Engineer: An aspartate flanked by binder arginines stands out at this site on the target, a type II haloacid dehalogenase from Basidiomycota.

The target sequence: MPSVVFDVVGTCFSYDNGAVALQARLGPKLAEFGLPSKLLFYSWVTSTERDYSYLSQIKQYKPFFQIMSSTLTRLLFQSGVPQEALADFFTQDDIEYIMSEYKKLKARPGLAEMMQTLRDGGFEVWCCSDANVDRVKGYFDHAGVEMPLDHILSADMVKAGKPEPAVYKFAREQAGSDKPGEVSVFAASHAWDCVAAKAAGFVTAYTTTYEYDECVDIFGKADFVAPDLVSLGQGIVDKWGRK

The starting minibinder: DDDDDDDDLSEEEKEDIDELAKRLHGRKPEHLQRYKNYVKEIIADDSDNSEYSKMFRKKMRRLLRRIEAYQAQ

Modelled complex:
Amino acid sequence: MPSVVFDVVGTCFSYDNGAVALQARLGPKLAEFGLPSKLLFYSWVTSTERDYSYLSQIKQYKPFFQIMSSTLTRLLFQSGVPQEALADFFTQDDIEYIMSEYKKLKARPGLAEMMQTLRDGGFEVWCCSDANVDRVKGYFDHAGVEMPLDHILSADMVKAGKPEPAVYKFAREQAGSDKPGEVSVFAASHAWDCVAAKAAGFVTAYTTTYEYDECVDIFGKADFVAPDLVSLGQGIVDKWGRK
Amino acid sequence: DDDDDDDDLSEEEKEDIDELAKRLHGRKPEHLQRYKNYVKEIIADDSDNSEYSKMFRKKMRRLLRRIEAYQAQ
Repeated sequence: MPSVVFDVVGTCFSYDNGAVALQARLGPKLAEFGLPSKLLFYSWVTSTERDYSYLSQIKQYKPFFQIMSSTLTRLLFQSGVPQEALADFFTQDDIEYIMSEYKKLKARPGLAEMMQTLRDGGFEVWCCSDANVDRVKGYFDHAGVEMPLDHILSADMVKAGKPEPAVYKFAREQAGSDKPGEVSVFAASHAWDCVAAKAAGFVTAYTTTYEYDECVDIFGKADFVAPDLVSLGQGIVDKWGRK
Repeated sequence: DDDDDDDDLSEEEKEDIDELAKRLHGRKPEHLQRYKNYVKEIIADDSDNSEYSKMFRKKMRRLLRRIEAYQAQ
């Protein structure tokens, strides 16, 4: 049976709840220093992704949320908050609130329809995330979208973070087909994720919904590109589904 | 304690967990062991006390018991 493995955060679910939570707790303080909350939140996600990947590469793997929860003060300082303002900038309750909202990300439009289209088209649907399994299951449960627990693959299970080849090899082994002629599709909204998955033997489907621009001069072209989840699902079926 | 977990689970939830255990038991032994080890890590980490996370850990405790029951046969 052909399969699709989805990246989760950014692809199936929007980051935006985290930015809203940061604004709600720290927006006025950030404004005093000229720091837009949305920009700061996405900088926080990006810097966490970097540290996560670097720690994994040096064989000191740490779960994503552990890193994110621990690095806000550093981000504030790097963003221009003076040292004397850092100690009082936020509380542990603020971090707990923001992380709690980051566990409740909203599904991108068309997620349920896309999953149904793929299943009706004869595809097994899986996902592979840097997030732990219970957080990912929570996203799908909250959205009311079916994702069997054993189809949720996490970097935590192999203690290796994206974009390490071990993660995609694991996903290919669990969700991919070894049968000749059966396709294994990796679908993501991050161009680097598609590149790493292609190196592991996936054909790739990229949605522009998060990044807008694939930056093909740097990352090359995914095997299929769509602007949203509904188009992504239909295009996968059209390109790789049974005829 | 384990019986108390089952009191908090609906019949549908218990059936879903039991079917999941059956699917996992049918996998290659090394894949099943990796999954069991990860389930144990989830159970042991009680740092999140939300109602969702507490219920998830209850489900994982049942899942582990069901996998071990299949292995004992």

Analyst: That is the target's Asp150. Residues numbered above 100 are the target's, and lower ones the binder's unless noted. All structures and outcomes here come from computation, not experiment.

Engineer: The first step is D16E/Y35R. Asp16 has no steady contact, and Tyr35, in helix 3, rests on Met157. What happens?

Analyst: Predicted affinity is higher, and this becomes the incumbent. Arg35 keeps Met157 and hydrogen-bonds to the backbone of Leu149, Asp150 and Ile152, while Tyr38 gains a bond to Asp156. Arginine's long reach and donor-rich tip probably suit those carbonyls. Glu16 makes no steady contact.

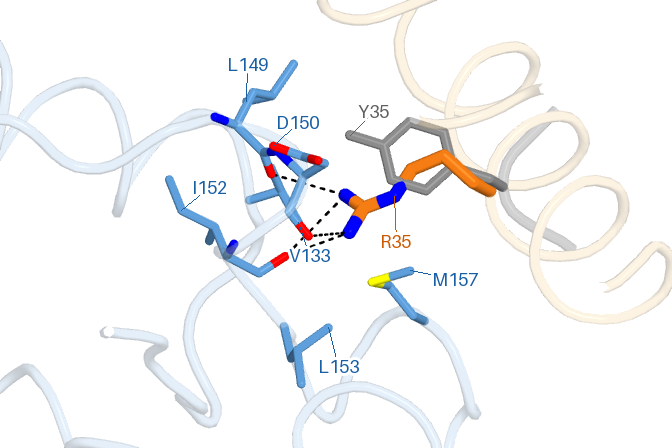
Y35R near target Leu149, Asp150, Ile152 and Met157, with the old side chain gray, the new orange and the target blue. These views use one predicted model apiece and draw its polar contacts as dashes; the discussion ignores those that don't recur across predictions.

Engineer: And L24S/R27N? Leu24 lies against Asp150, and loop residue Arg27 forms a salt bridge with it.

Analyst: It underperforms badly in silico. Neither replacement holds a contact, and Arg35 loses its Ile152 bond. Short, neutral side chains probably cannot reach or pair with the aspartate.

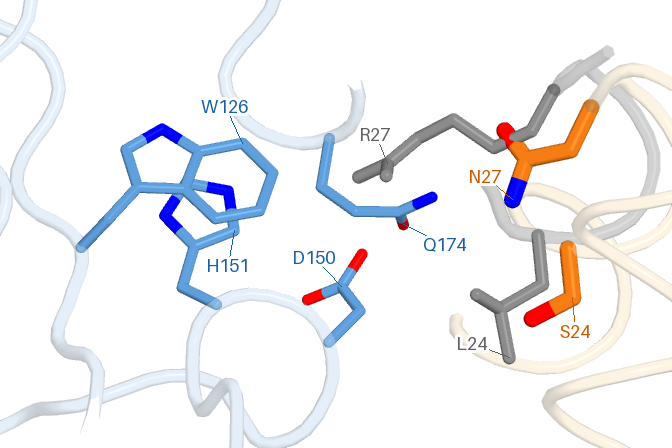
L24S/R27N near target Trp126 and Asp150.

Engineer: R35K/E41V/D48E alters Arg35's backbone bonding and the salt bridges from Glu41 to Lys159 and Asp48 to Lys103.

Analyst: Predicted binding is far weaker, with no reliable placement. Lysine has fewer donors and valine no charge, though their effects are inseparable here.

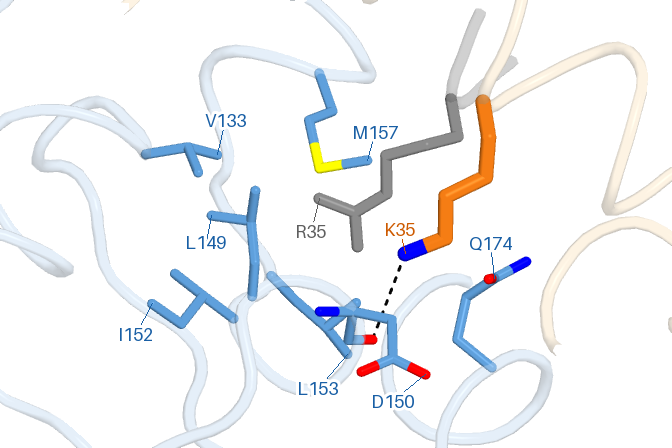
R35K near target Leu149, Asp150 and Ile152.

Engineer: What about R23H/R27K? Both arginines pair with Asp150.

Analyst: It is much inferior by the score, and its position is uncertain. Lysine retains a charge, so arginine's reach or forked geometry may matter at one or both positions.

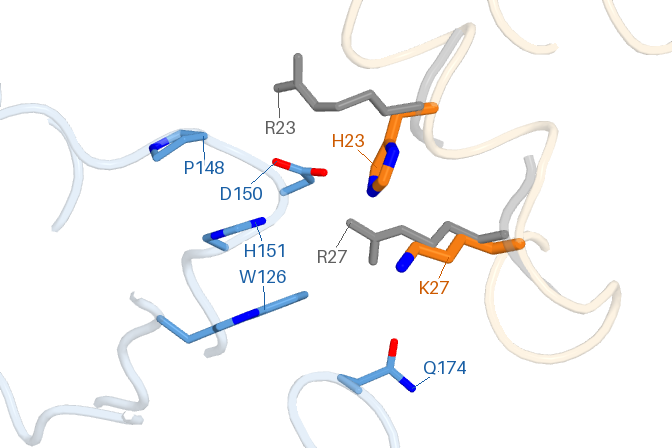
R23H/R27K near target Trp126 and Asp150.

Engineer: Consider Y38D/D48F/Y52W. Tyr38 touches Val133, Asp156 and Met157, Asp48 pairs with Lys103, and loop residue Tyr52 bonds to Gly138 and Asp141.

Analyst: This is predicted to destabilize the complex greatly, leaving no trustworthy geometry. Placing an acid near Asp156 is one plausible cause.

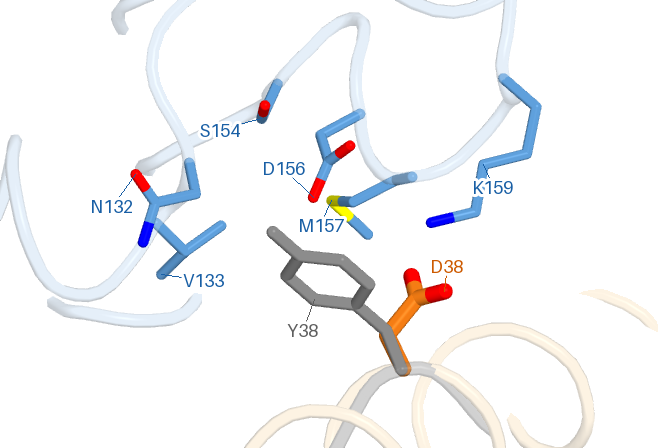
Y38D, overlaid on the earlier pose, near target Val133, Asp156 and Met157.

Engineer: R35A/E41A/Y52H replaces the partners of the Leu149–Ile152 backbone, Lys159 and Asp141, respectively.

Analyst: Predicted affinity is far lower, and the binding mode is unresolved. Alanine side chains offer neither hydrogen bonds nor charge, which probably contributes.

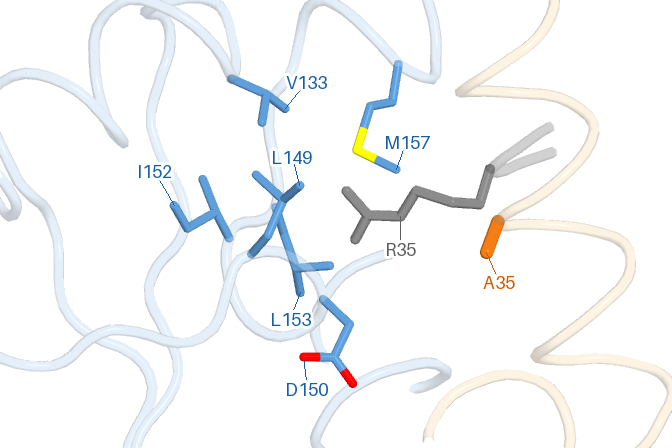
R35A near target Asp150, Ile152 and Met157.

Engineer: How does R35M/Y38W fare? Both old residues combine hydrogen bonding with packing on Met157.

Analyst: It underperforms heavily in silico, without a dependable model. Methionine cannot donate to the carbonyls, and tryptophan may crowd the space.

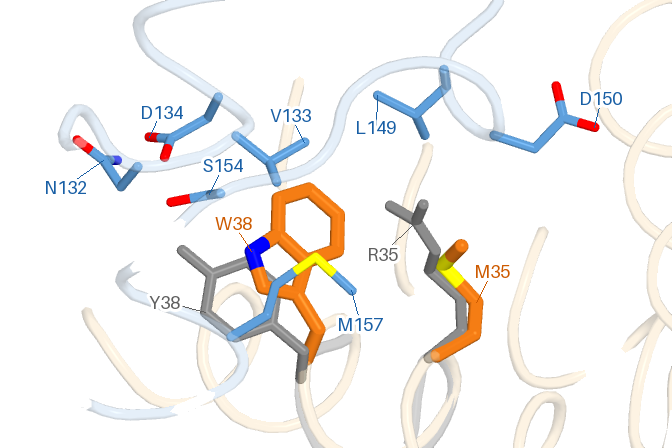
R35M/Y38W, overlaid on the earlier pose, near target Val133, Asp150 and Met157.

Engineer: Take Y52D/F56N. Tyr52 meets Gly138 and Asp141, while Phe56, in helix 4, covers Asp134, Lys137 and Leu149.

Analyst: Predicted binding is much weaker and the arrangement doubtful. Losing both rings probably sacrifices packing, and Asp52 could repel Asp141.

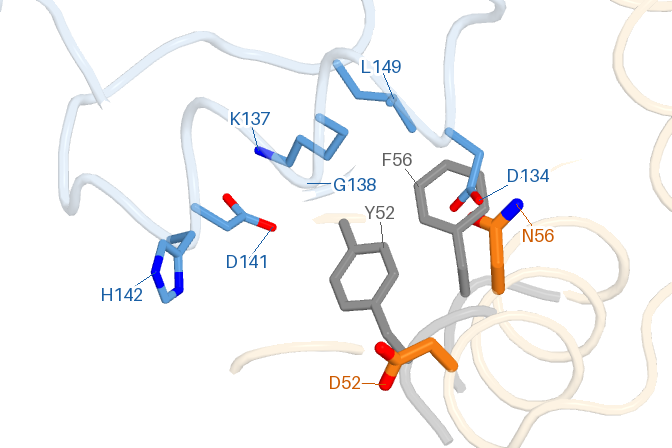
Y52D/F56N near target Asp134, Lys137, Asp141 and Leu149.

Engineer: What of L20I/R35T/L63P? Leu20 touches Leu149 and Asp150, Arg35 bonds to their backbone, and binder Leu63 grazes Leu149.

Analyst: By the score it is far inferior, with no credible placement. Threonine is probably too short, and proline may disrupt helix 4.

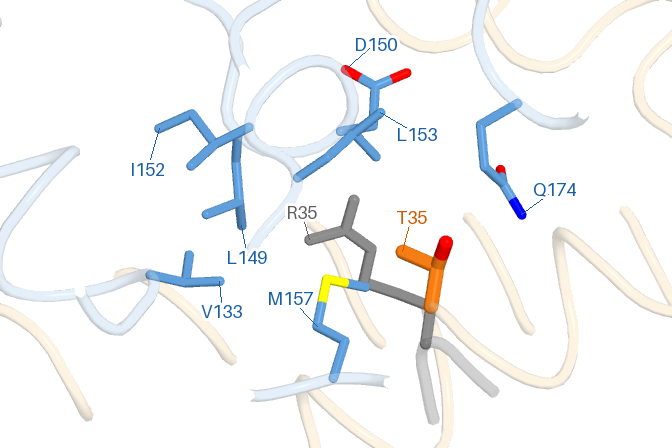
R35T near target Leu149, Asp150 and Ile152.

Engineer: R35Y/Q71E returns the backbone-bonding arginine to tyrosine and changes Gln71, which has no steady contact.

Analyst: Predicted affinity is lower. Tyr35 only packs on Met157. Arg27 gains a bond to Gln174, but the Leu24–Asp150 contact and Tyr38–Asp156 bond disappear. Since Glu16 remains and Glu71 makes no steady contact, Arg35 likely explains the first step's gain.

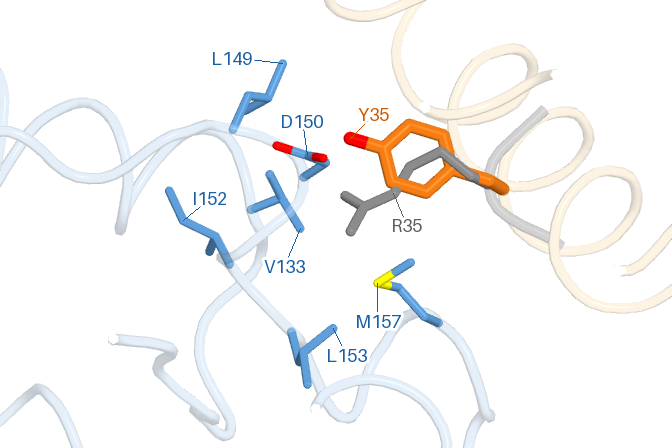
R35Y near target Asp150, Ile152 and Met157.

Engineer: And L20I/Y38M/D48W? Leu20 meets Leu149 and Asp150, Tyr38 bonds to Val133 and Asp156, and Asp48 pairs with Lys103.

Analyst: The complex is predicted to be strongly destabilized. Ile20 touches only Asp150, Met38 packs on Val133 and Met157 without hydrogen bonds, and Trp48 merely leans on Lys103. Packing apparently fails to replace the lost interactions.

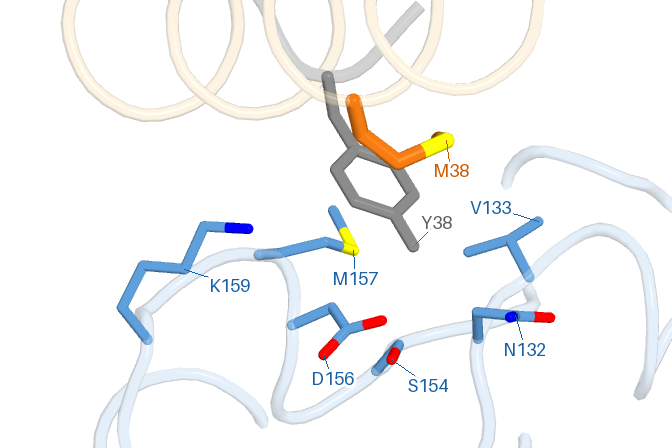
Y38M near target Val133, Asp156 and Met157.

Engineer: D48E/F56L changes Lys103's partner and the ring over Asp134, Lys137 and Leu149.

Analyst: Predicted binding is far weaker, and no pose is convincing. Glutamate preserves the charge, so I suspect the lost aromatic surface, although neither substitution is isolated.

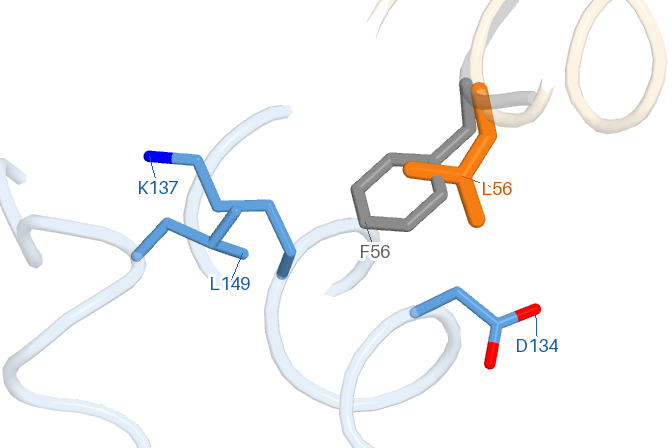
F56L, overlaid on the earlier pose, near target Asp134, Lys137 and Leu149.

Engineer: What about L20N/R34L? Leu20 sits on Leu149 and Asp150, and Arg34 on Val158 and Phe170.

Analyst: Predicted affinity is essentially unchanged, so the incumbent stays. Asn20 keeps its packing and adds backbone bonds to the same residues, Leu34 touches Met157 and Phe170, and Glu16 pairs with Lys137. Both positions seem tolerant, unless their effects cancel.

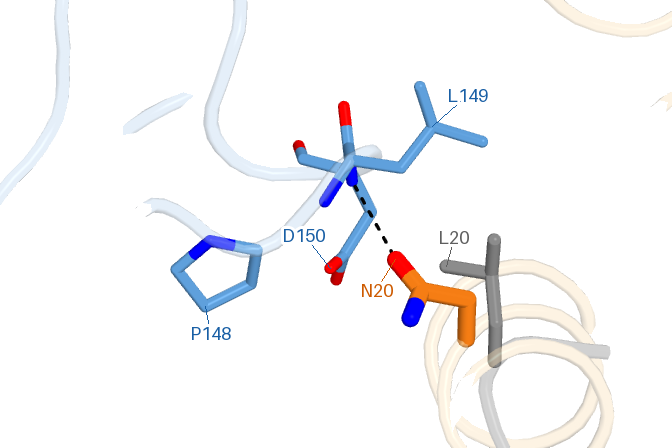
L20N near target Leu149 and Asp150.

Engineer: R34Q/Y52E alters the contacts with Val158 and Phe170, and with Gly138 and Asp141.

Analyst: It underperforms in silico. Gln34 keeps Phe170 and bonds to Gln174, but Glu52 finds no steady partner. The Tyr38–Asp156 bond and Phe56–Lys137 contact also go. An acid may be unwelcome near Asp141.

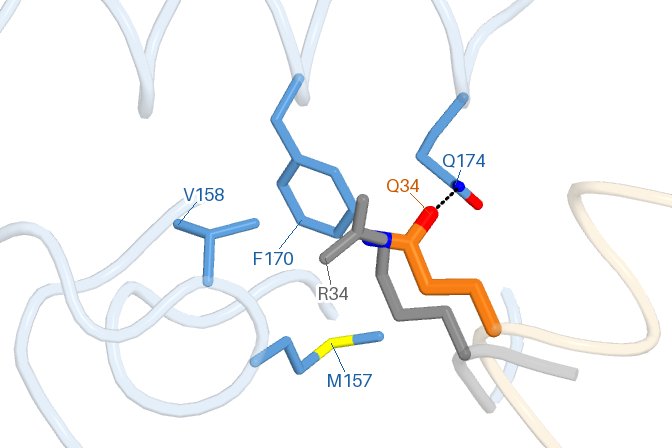
R34Q near target Val158, Phe170 and Gln174.

Engineer: Consider R27N/R35K/Y38T. The arginines hold Asp150 and the nearby backbone, and Tyr38 spans Val133, Asp156 and Met157.

Analyst: Predicted affinity drops steeply. Asn27 only brushes Gln174, Lys35 bonds to Gln174 instead of the backbone, and Thr38 retains just Val133. Positive charge alone seems insufficient to hold position 35 on those carbonyls.

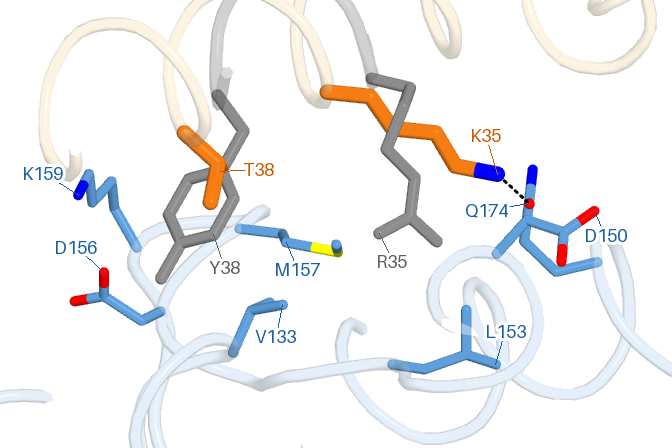
R35K/Y38T near target Val133, Asp150, Met157 and Gln174.

Engineer: And E41Q/Y52F/F56H? Glu41 pairs with Lys159, Tyr52 bonds to Gly138 and Asp141, and Phe56 covers Leu149 and Lys137.

Analyst: It is markedly inferior by the score, with an uncertain pose. Shapes stay similar, so the lost charge, missing hydroxyl or more polar ring could each matter.

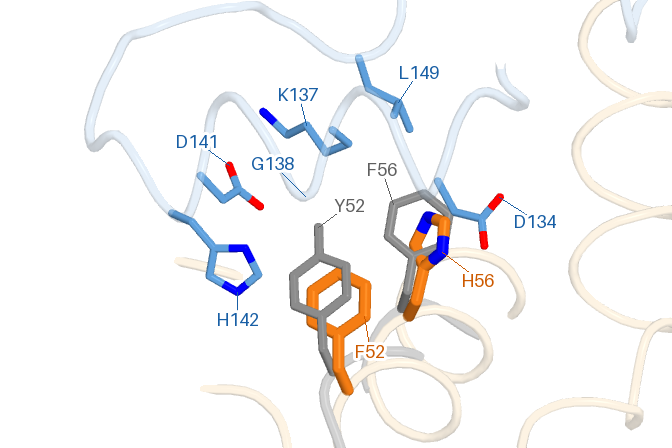
Y52F/F56H, overlaid on the earlier pose, near target Lys137, Asp141 and Leu149.

Engineer: How about H31Y/E41W? His31 packs and bonds with Gln174, and Glu41 pairs with Lys159.

Analyst: Predicted binding is much weaker, and the binder cannot be reliably placed. Added bulk or the forfeited salt bridge may be responsible.

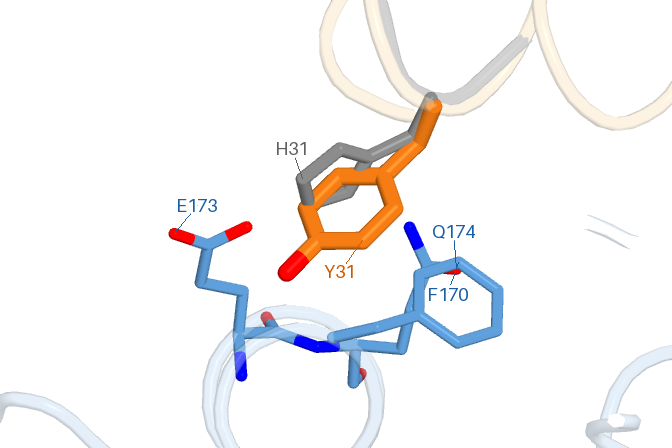
H31Y, overlaid on the earlier pose, near target Phe170, Glu173 and Gln174.

Engineer: What does S10T/L20A/K54V do? Ser10 and Lys54 lack steady contacts, while Leu20, in helix 2, touches Leu149 and Asp150.

Analyst: It outperforms the incumbent in silico and replaces it. Ala20 keeps Asp150, while Thr10 and Val54 make no steady contact. Glu16 pairs with Lys137, Arg23 packs on Asp150, and Arg27 reaches Trp126. However, the Tyr38–Asp156, Asp48–Lys103 and Tyr52–Gly138 bonds are lost. Alanine may let helix 2 settle closer, but the contacts do not single out a cause.

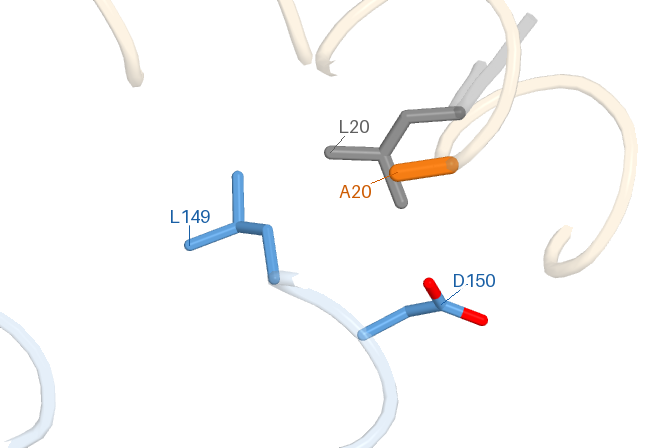
L20A near target Leu149 and Asp150.

Engineer: Which design comes out best overall?

Analyst: The one carrying S10T/D16E/L20A/Y35R/K54V, which has a confidently modelled interface and stronger predicted binding than the start: DDDDDDDDLTEEEKEEIDEAAKRLHGRKPEHLQRRKNYVKEIIADDSDNSEYSVMFRKKMRRLLRRIEAYQAQ

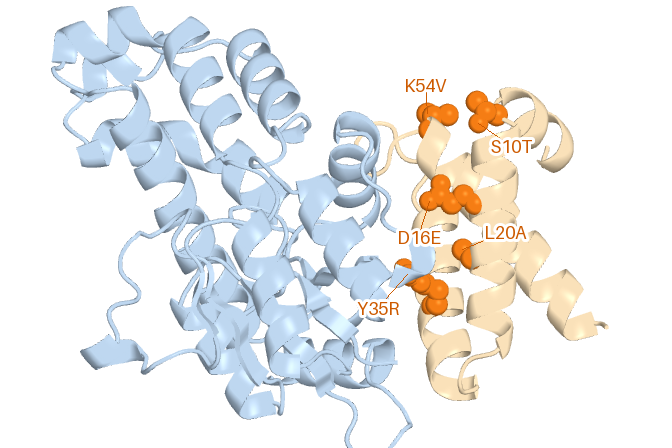
The final complex, with the target pale blue, the binder pale orange and side chains differing from the start as orange spheres.

Engineer: What does this target want from a binder?

Analyst: The predictions favor surrounding Asp150, with Arg23 and Arg27 pairing with its charge, Leu24 packing against it, and Arg35 bonding to the backbone of Leu149, Asp150 and Ile152. They also favor Tyr38 over Val133 and Met157, Phe56 over Asp134 and Leu149, and glutamates at 41 and 16 facing Lys159 and Lys137. Tyr52 appears worth keeping, though it ends up against Asn132. Position 20 accepts a small residue, position 34 seems flexible, and Asp48's salt bridge looks dispensable.

Because substitutions come in groups, these preferences are inferences. The predictions argue against replacing the arginines around Asp150, even with lysine, removing the rings at 38 and 56, neutralizing Glu41, or putting acids at 38 and 52.